Substitutions in a minibinder against a bacterial Roadblock/LAMTOR2 domain protein

The starting design was a 78-residue minibinder whose two helices lay against a mostly helical surface of the target, a bacterial Roadblock/LAMTOR2 domain-containing protein. All structures and binding outcomes here came from prediction, not measurement.

Target sequence: MLPEALLDRIFQLSPRVRYAAVRVGTQLWVRQREGIANASAAETDRFEELLVNPALLTLVTQRGAIDCGGARCLLVRYGQCFQFVRAWADGHVSVALDPAADVIGLAGQLDGLLEGMAS

Starting design: NALLRRMRSAGQQALSDFKGHEQVARDFKAEYEEKVRKTGSDMAKFMVKFAEGRIKILKALQKATRAEIEMAERLLAQ

Predicted starting complex, target first:
């Protein structure tokens, strides 16, 4: 599936989706919901997706492969959002959720969506 | 020892990943160095510094991961 179509599907899951990014190799597709309060800057979002999230995923993937049944996703609570991050294809998907969101339920929906889209 | 073998293989995969992440950070740095050259942007200067720091971190992670793999190999050889 094309990254733009995946972004469409992610934003359709909930109005609580503030931002999503799809990284495939070295390419990055980013979408942010208009008018959200306390939106992060595009430059720091790019730094996060290319230089921070990949390293975090590698660390938890290494840990999970040892004796935790593999890594599924990361959920990080920042002051302004929850951030879901999961490996997908040869990159990852990252989704920022409003703090009032049903984060565990949405993480399950995101896992299901991404397992169904194996590329 | 099944645990040691899993630690070795997980480390080998992580090492491969960190090498790739280092290359992405180097490409990111080069991208923002060009923006500094063209515009003089202070934000671009910050991004170069962030990338430099990430490259150092990724090299340190590779060194640690190599040491982990080597230890697992030594213990498995016993």

Along the binder's first helix, Arg6 and Met7 met target Ile66, Ala10 and Ala14 lay against target Gln62, and Asp17, Phe18 and His21 gathered around target Thr58. Binder Phe28 rested on target Arg46, Phe47 and Leu51, and binder Glu31 formed a salt bridge with that arginine. The second helix reached target Glu43, Phe47, Leu51 and Gln62.

The predictions suggested that F46M may make the binder more potent than the starting design. Neither phenylalanine nor methionine at this second-helix position touched the target steadily, so the contacts did not explain the gain. The substitution was carried forward.

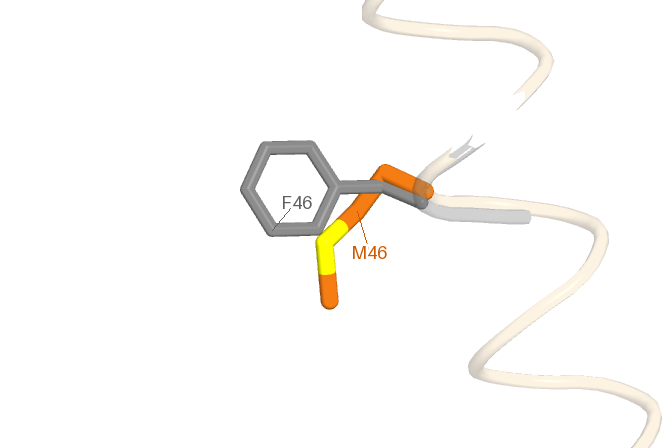
F46M, with the old side chain gray and the new one orange; target residues, blue in close-ups, are too distant to be drawn here. Each close-up shows one of several predicted models, with close polar atoms joined by dashes; the description keeps to bonds found in a majority of the models.

With F18I in place, the binder was predicted to fall far behind the best design so far. Phe18 had packed against target Thr58 and Leu59, whereas isoleucine only grazed Thr58, and binder Asp17 lost its hydrogen bond to that threonine. The shorter, beta-branched side chain probably could not fill the ring's space.

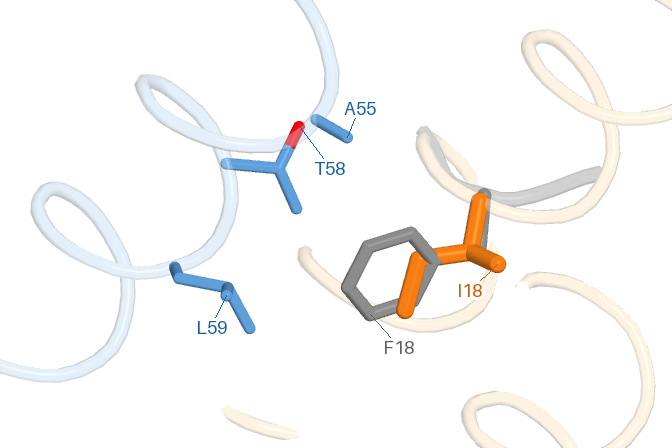
F18I beside target Ala55, Thr58 and Leu59.

Modelling estimated that F18L/R54E diminished binding. Binder Leu18 kept target Thr58 but lost Leu59, while Glu54, on the second helix, kept target Leu51 but lost Phe47. Binder Asp17 again lost its hydrogen bond, although binder Tyr32 gained one to target Arg46. Both substitutions gave up hydrophobic contact, so either could have contributed.

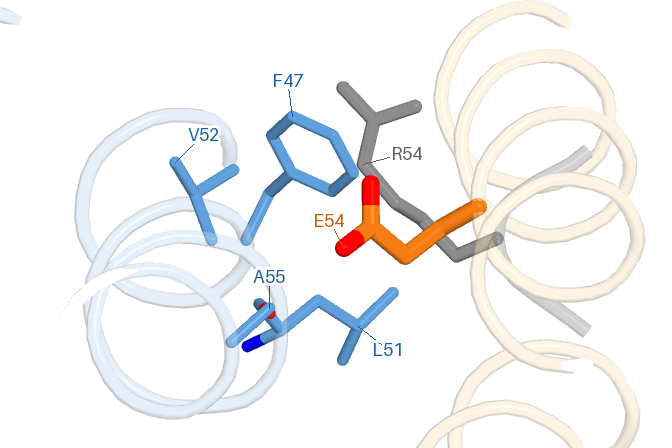
R54E beside target Phe47, Leu51, Val52 and Ala55.

A14S/A51E was flagged for a possible large loss of predicted affinity. Binder Ala14 had sat against target Gln62, and binder Ala51 had just brushed target Leu51. The variant could not be placed reliably, leaving its contacts unknown. Larger, polar groups may fit poorly at one or both sites.

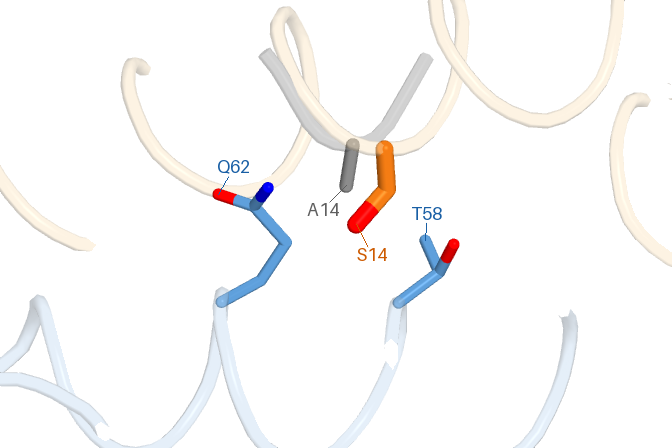
A14S beside target Thr58 and Gln62.

The computed reading on L3R was probably no real difference in affinity. Leu3, near the binder's N terminus, had touched target Asp67. Arginine added a salt bridge to that loop residue and contact with target Ile66, and binder Arg6 also paired with Asp67. Charge pairs at an interface's edge may gain little over contact with water. Leu3 stayed.

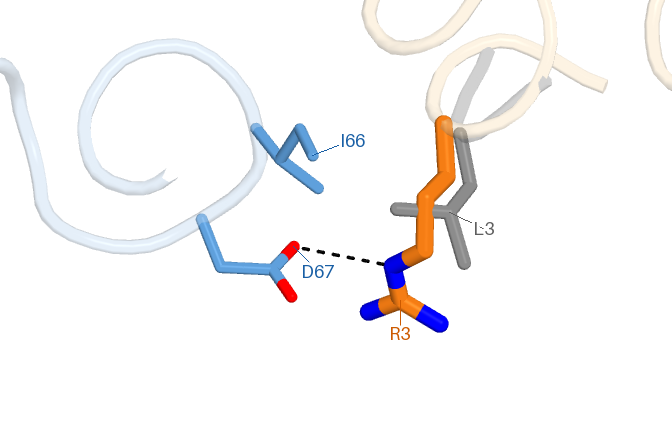
L3R beside target Ile66 and Asp67.

H21Q/F50M was expected to render the binder more potent than the best design so far. Like histidine, binder Gln21 hydrogen-bonded to target Thr58 and the backbone of target Pro54, and its packing extended from Pro54 to Ala55. On the second helix, Met50 lay against target Phe47 as the phenylalanine had. This variant alone could not divide the credit, and both substitutions were kept.

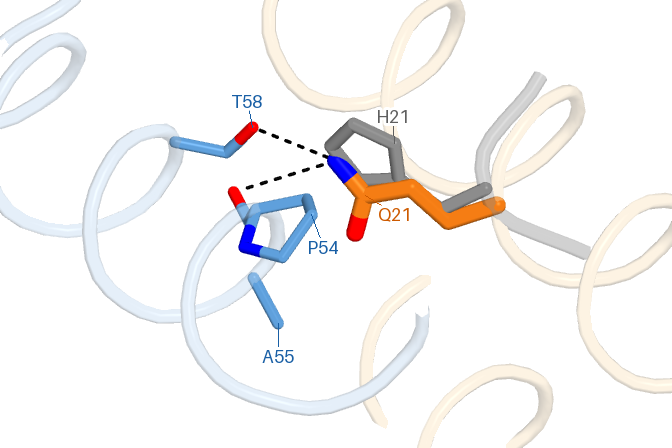
H21Q beside target Pro54, Ala55 and Thr58.

Carrying A14I/Q21N, the binder was predicted to underperform the best design so far by a wide margin. No dependable pose emerged. Isoleucine may have crowded target Gln62 where alanine had fitted, and asparagine has less reach than glutamine toward target Pro54, Ala55 and Thr58, but the two effects could not be separated.

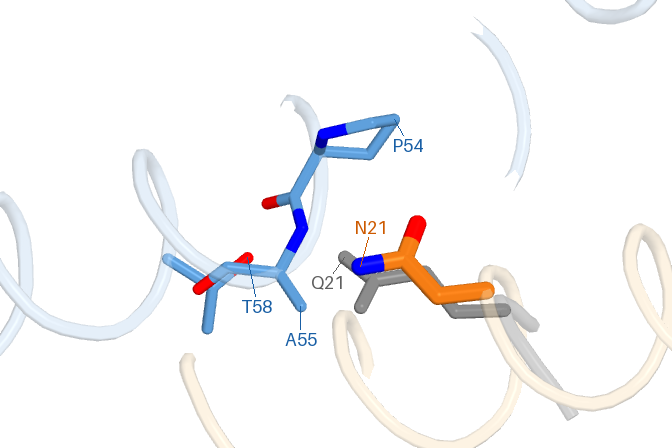
Q21N, laid onto the earlier design's pose, beside target Pro54, Ala55 and Thr58.

The estimate for Q21N/E68V was sharply diminished binding. Binder Asn21 retained the hydrogen bonds to target Pro54 and Thr58 but no longer reached Ala55. Valine on the second helix gave up Glu68's hydrogen bond to target Gln62, and binder Asp17 lost its bond to Thr58. A new contact between binder Val24 and target Leu50 apparently could not offset the thinner polar network.

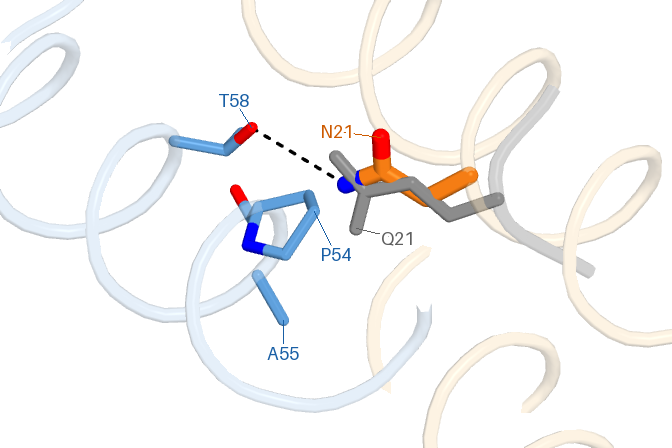
Q21N beside target Pro54, Ala55 and Thr58.

A51L drew a flag for a possible steep drop in computed affinity. The binder's alanine had only skimmed target Phe47 and Leu51. Leucine packed against Phe47, and binder Phe18 picked up target Ala55, so the contacts alone did not explain the loss. Since the variant with glutamate here also fared badly, the position may have room only for a small residue.

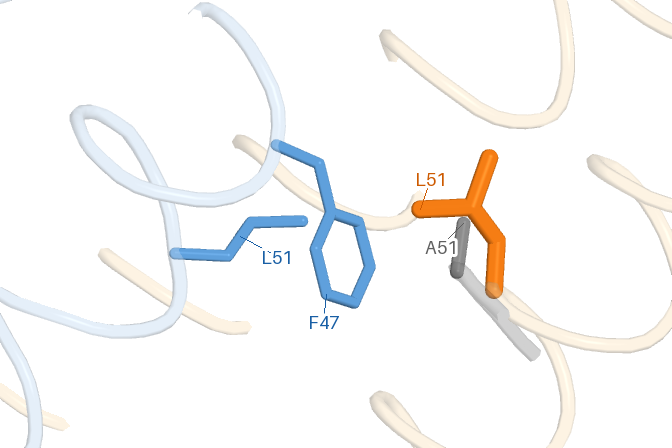
A51L beside target Phe47 and Leu51.

M43R/E68T read as a probable loss in predicted affinity. Binder Met43 had packed against target Glu43, and arginine added a salt bridge there, while binder Met47 gained contact with target Phe47. Binder Thr68, however, lost the hydrogen bond to target Gln62. Both variants lacking Glu68 did worse, which suggested that the bond matters, though neither changed that position alone.

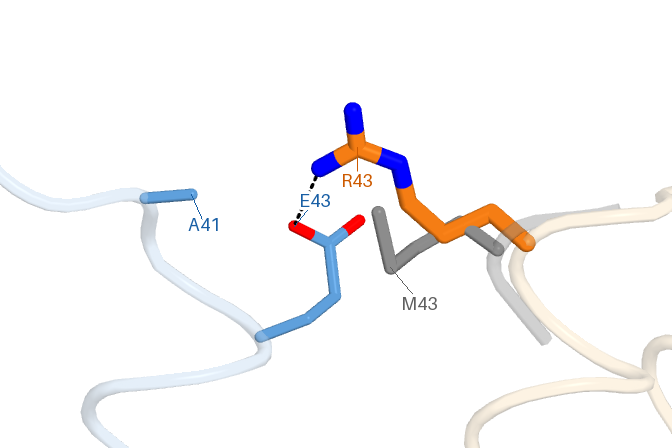
M43R beside target Ala41 and Glu43.

M7L/F28N was predicted to leave the binder far less potent than the best design so far. Binder Met7 had rested on target Ile66, and binder Phe28 had covered target Arg46, Phe47 and Leu51. The variant's placement was too uncertain to yield contacts. Losing the ring from a largely nonpolar patch was a plausible cause, although Leu7 could also have contributed.

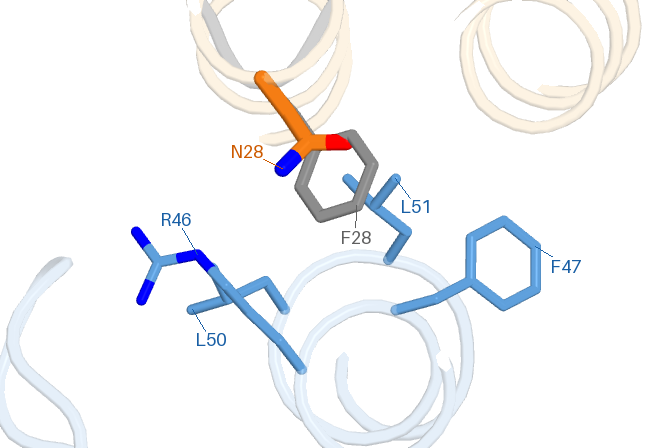
F28N beside target Arg46, Phe47, Leu50 and Leu51.

With M43Q in place, the modelled binder roughly matched the best design so far. Glutamine lay against target Glu43 as methionine had. Binder Tyr32 gained packing and a hydrogen bond with the same glutamate, and binder Phe18 reached target Ala55, without evident benefit. The position seemed to tolerate a polar side chain, but Met43 was retained.

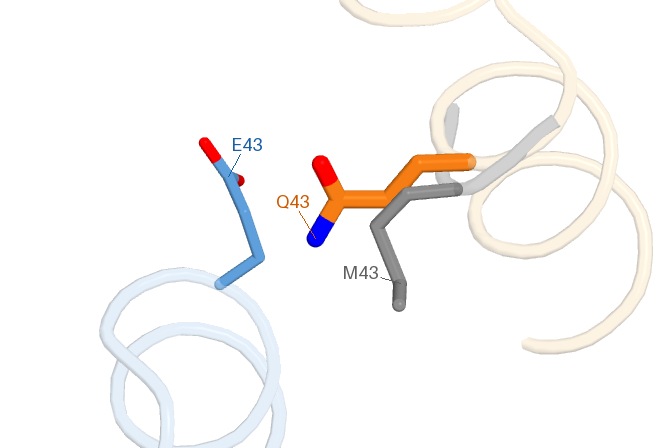
M43Q beside target Glu43.

Calculation indicated that Q21E/F28Y greatly diminished binding. Binder Glu21 still bonded to target Thr58 but lost Ala55 and the hydrogen bond to the Pro54 backbone, probably because a charged glutamate, unlike glutamine or histidine, cannot donate to a carbonyl. Binder Asp17 also lost its bond to Thr58. Binder Tyr28 kept the phenylalanine's contacts, which pointed toward position 21 without excluding a cost from the added hydroxyl.

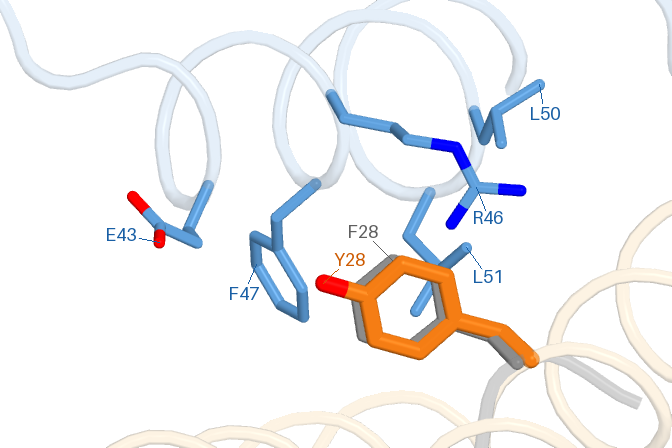
F28Y beside target Glu43, Arg46, Phe47, Leu50 and Leu51.

R54M was flagged as a possible gain in predicted affinity. Binder Arg54 had packed against target Phe47 and Leu51 and hydrogen-bonded to the latter's backbone. Methionine gave up the bond but kept the packing, and it may suit this greasy patch by offering a long, flexible chain with no charge to bury. It was carried forward.

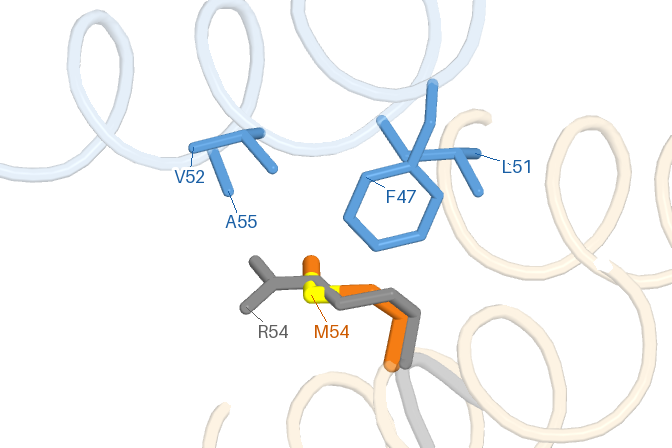
R54M beside target Phe47, Leu51, Val52 and Ala55.

For F28N alone, the computed verdict was probably a large loss in affinity. Binder Phe28 now spanned target Arg46, Phe47, Leu50 and Leu51, whereas asparagine lost Leu50 and scarcely reached the others. Binder Met47 gained contact with target Phe47, but this apparently could not replace the ring's broad nonpolar face. F28N might therefore have been enough to account for the M7L/F28N result.

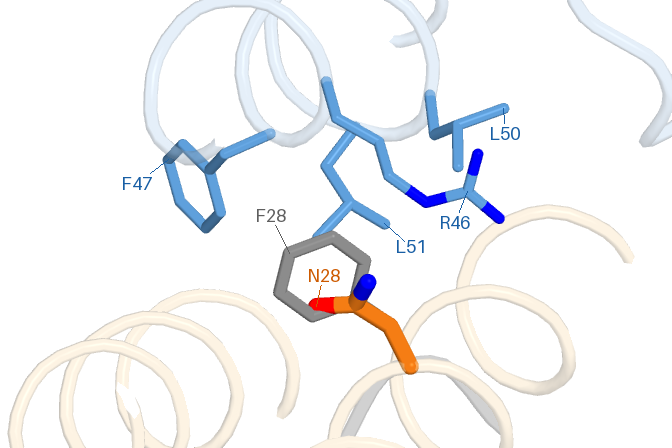
F28N beside target Arg46, Phe47, Leu50 and Leu51.

M50F was expected to leave the binder about as potent as the best design so far. The restored phenylalanine lay against target Phe47 just as methionine did, so either hydrophobic residue seemed adequate. This hinted that H21Q had supplied the gain in H21Q/F50M, although binder position 54 had changed in between. Met50 stayed.

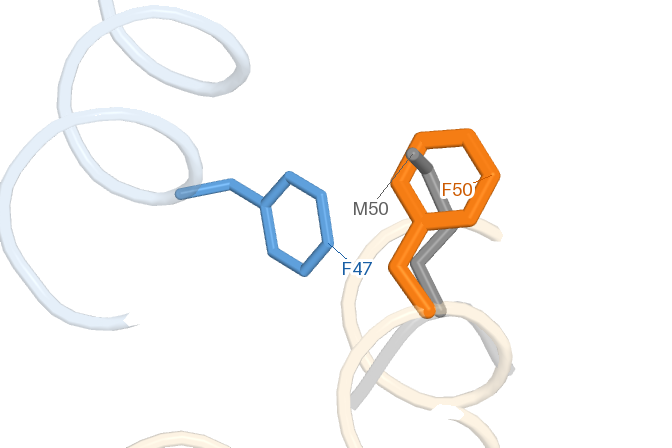
M50F beside target Phe47.

The best design overall carried H21Q/F46M/F50M/R54M. It was predicted to bind far better than the starting design, and its interface was modelled with confidence.

Final design: NALLRRMRSAGQQALSDFKGQEQVARDFKAEYEEKVRKTGSDMAKMMVKMAEGMIKILKALQKATRAEIEMAERLLAQ

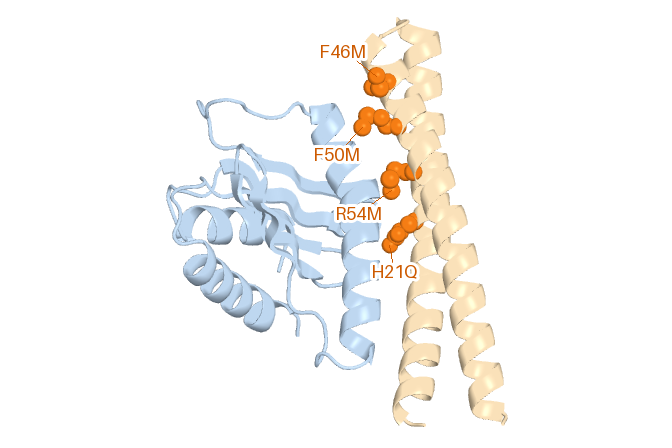
The final complex, with the target pale blue, the binder pale orange and the side chains that differ from the start as orange spheres.

Against this target, the predictions favored nonpolar cover for target Phe47 and Leu51, supplied by binder Phe28, an uncharged Met54, and methionine or phenylalanine at position 50. Around target Pro54, Thr58 and Leu59, they favored the ring of binder Phe18, a hydrogen bond from binder Asp17, and a donor with glutamine's reach at position 21. They also supported a small residue at binder position 51 and, for no reason visible in the contacts, methionine at 46. The case for keeping binder Ala14 and Glu68 beside target Gln62 rested only on paired substitutions.

The predictions argued against shrinking the binder's aromatic residues at 18 and 28, enlarging Ala51 and, less certainly, shortening or charging Gln21. Variants with extra salt bridges to target Asp67 or Glu43 showed no computed advantage.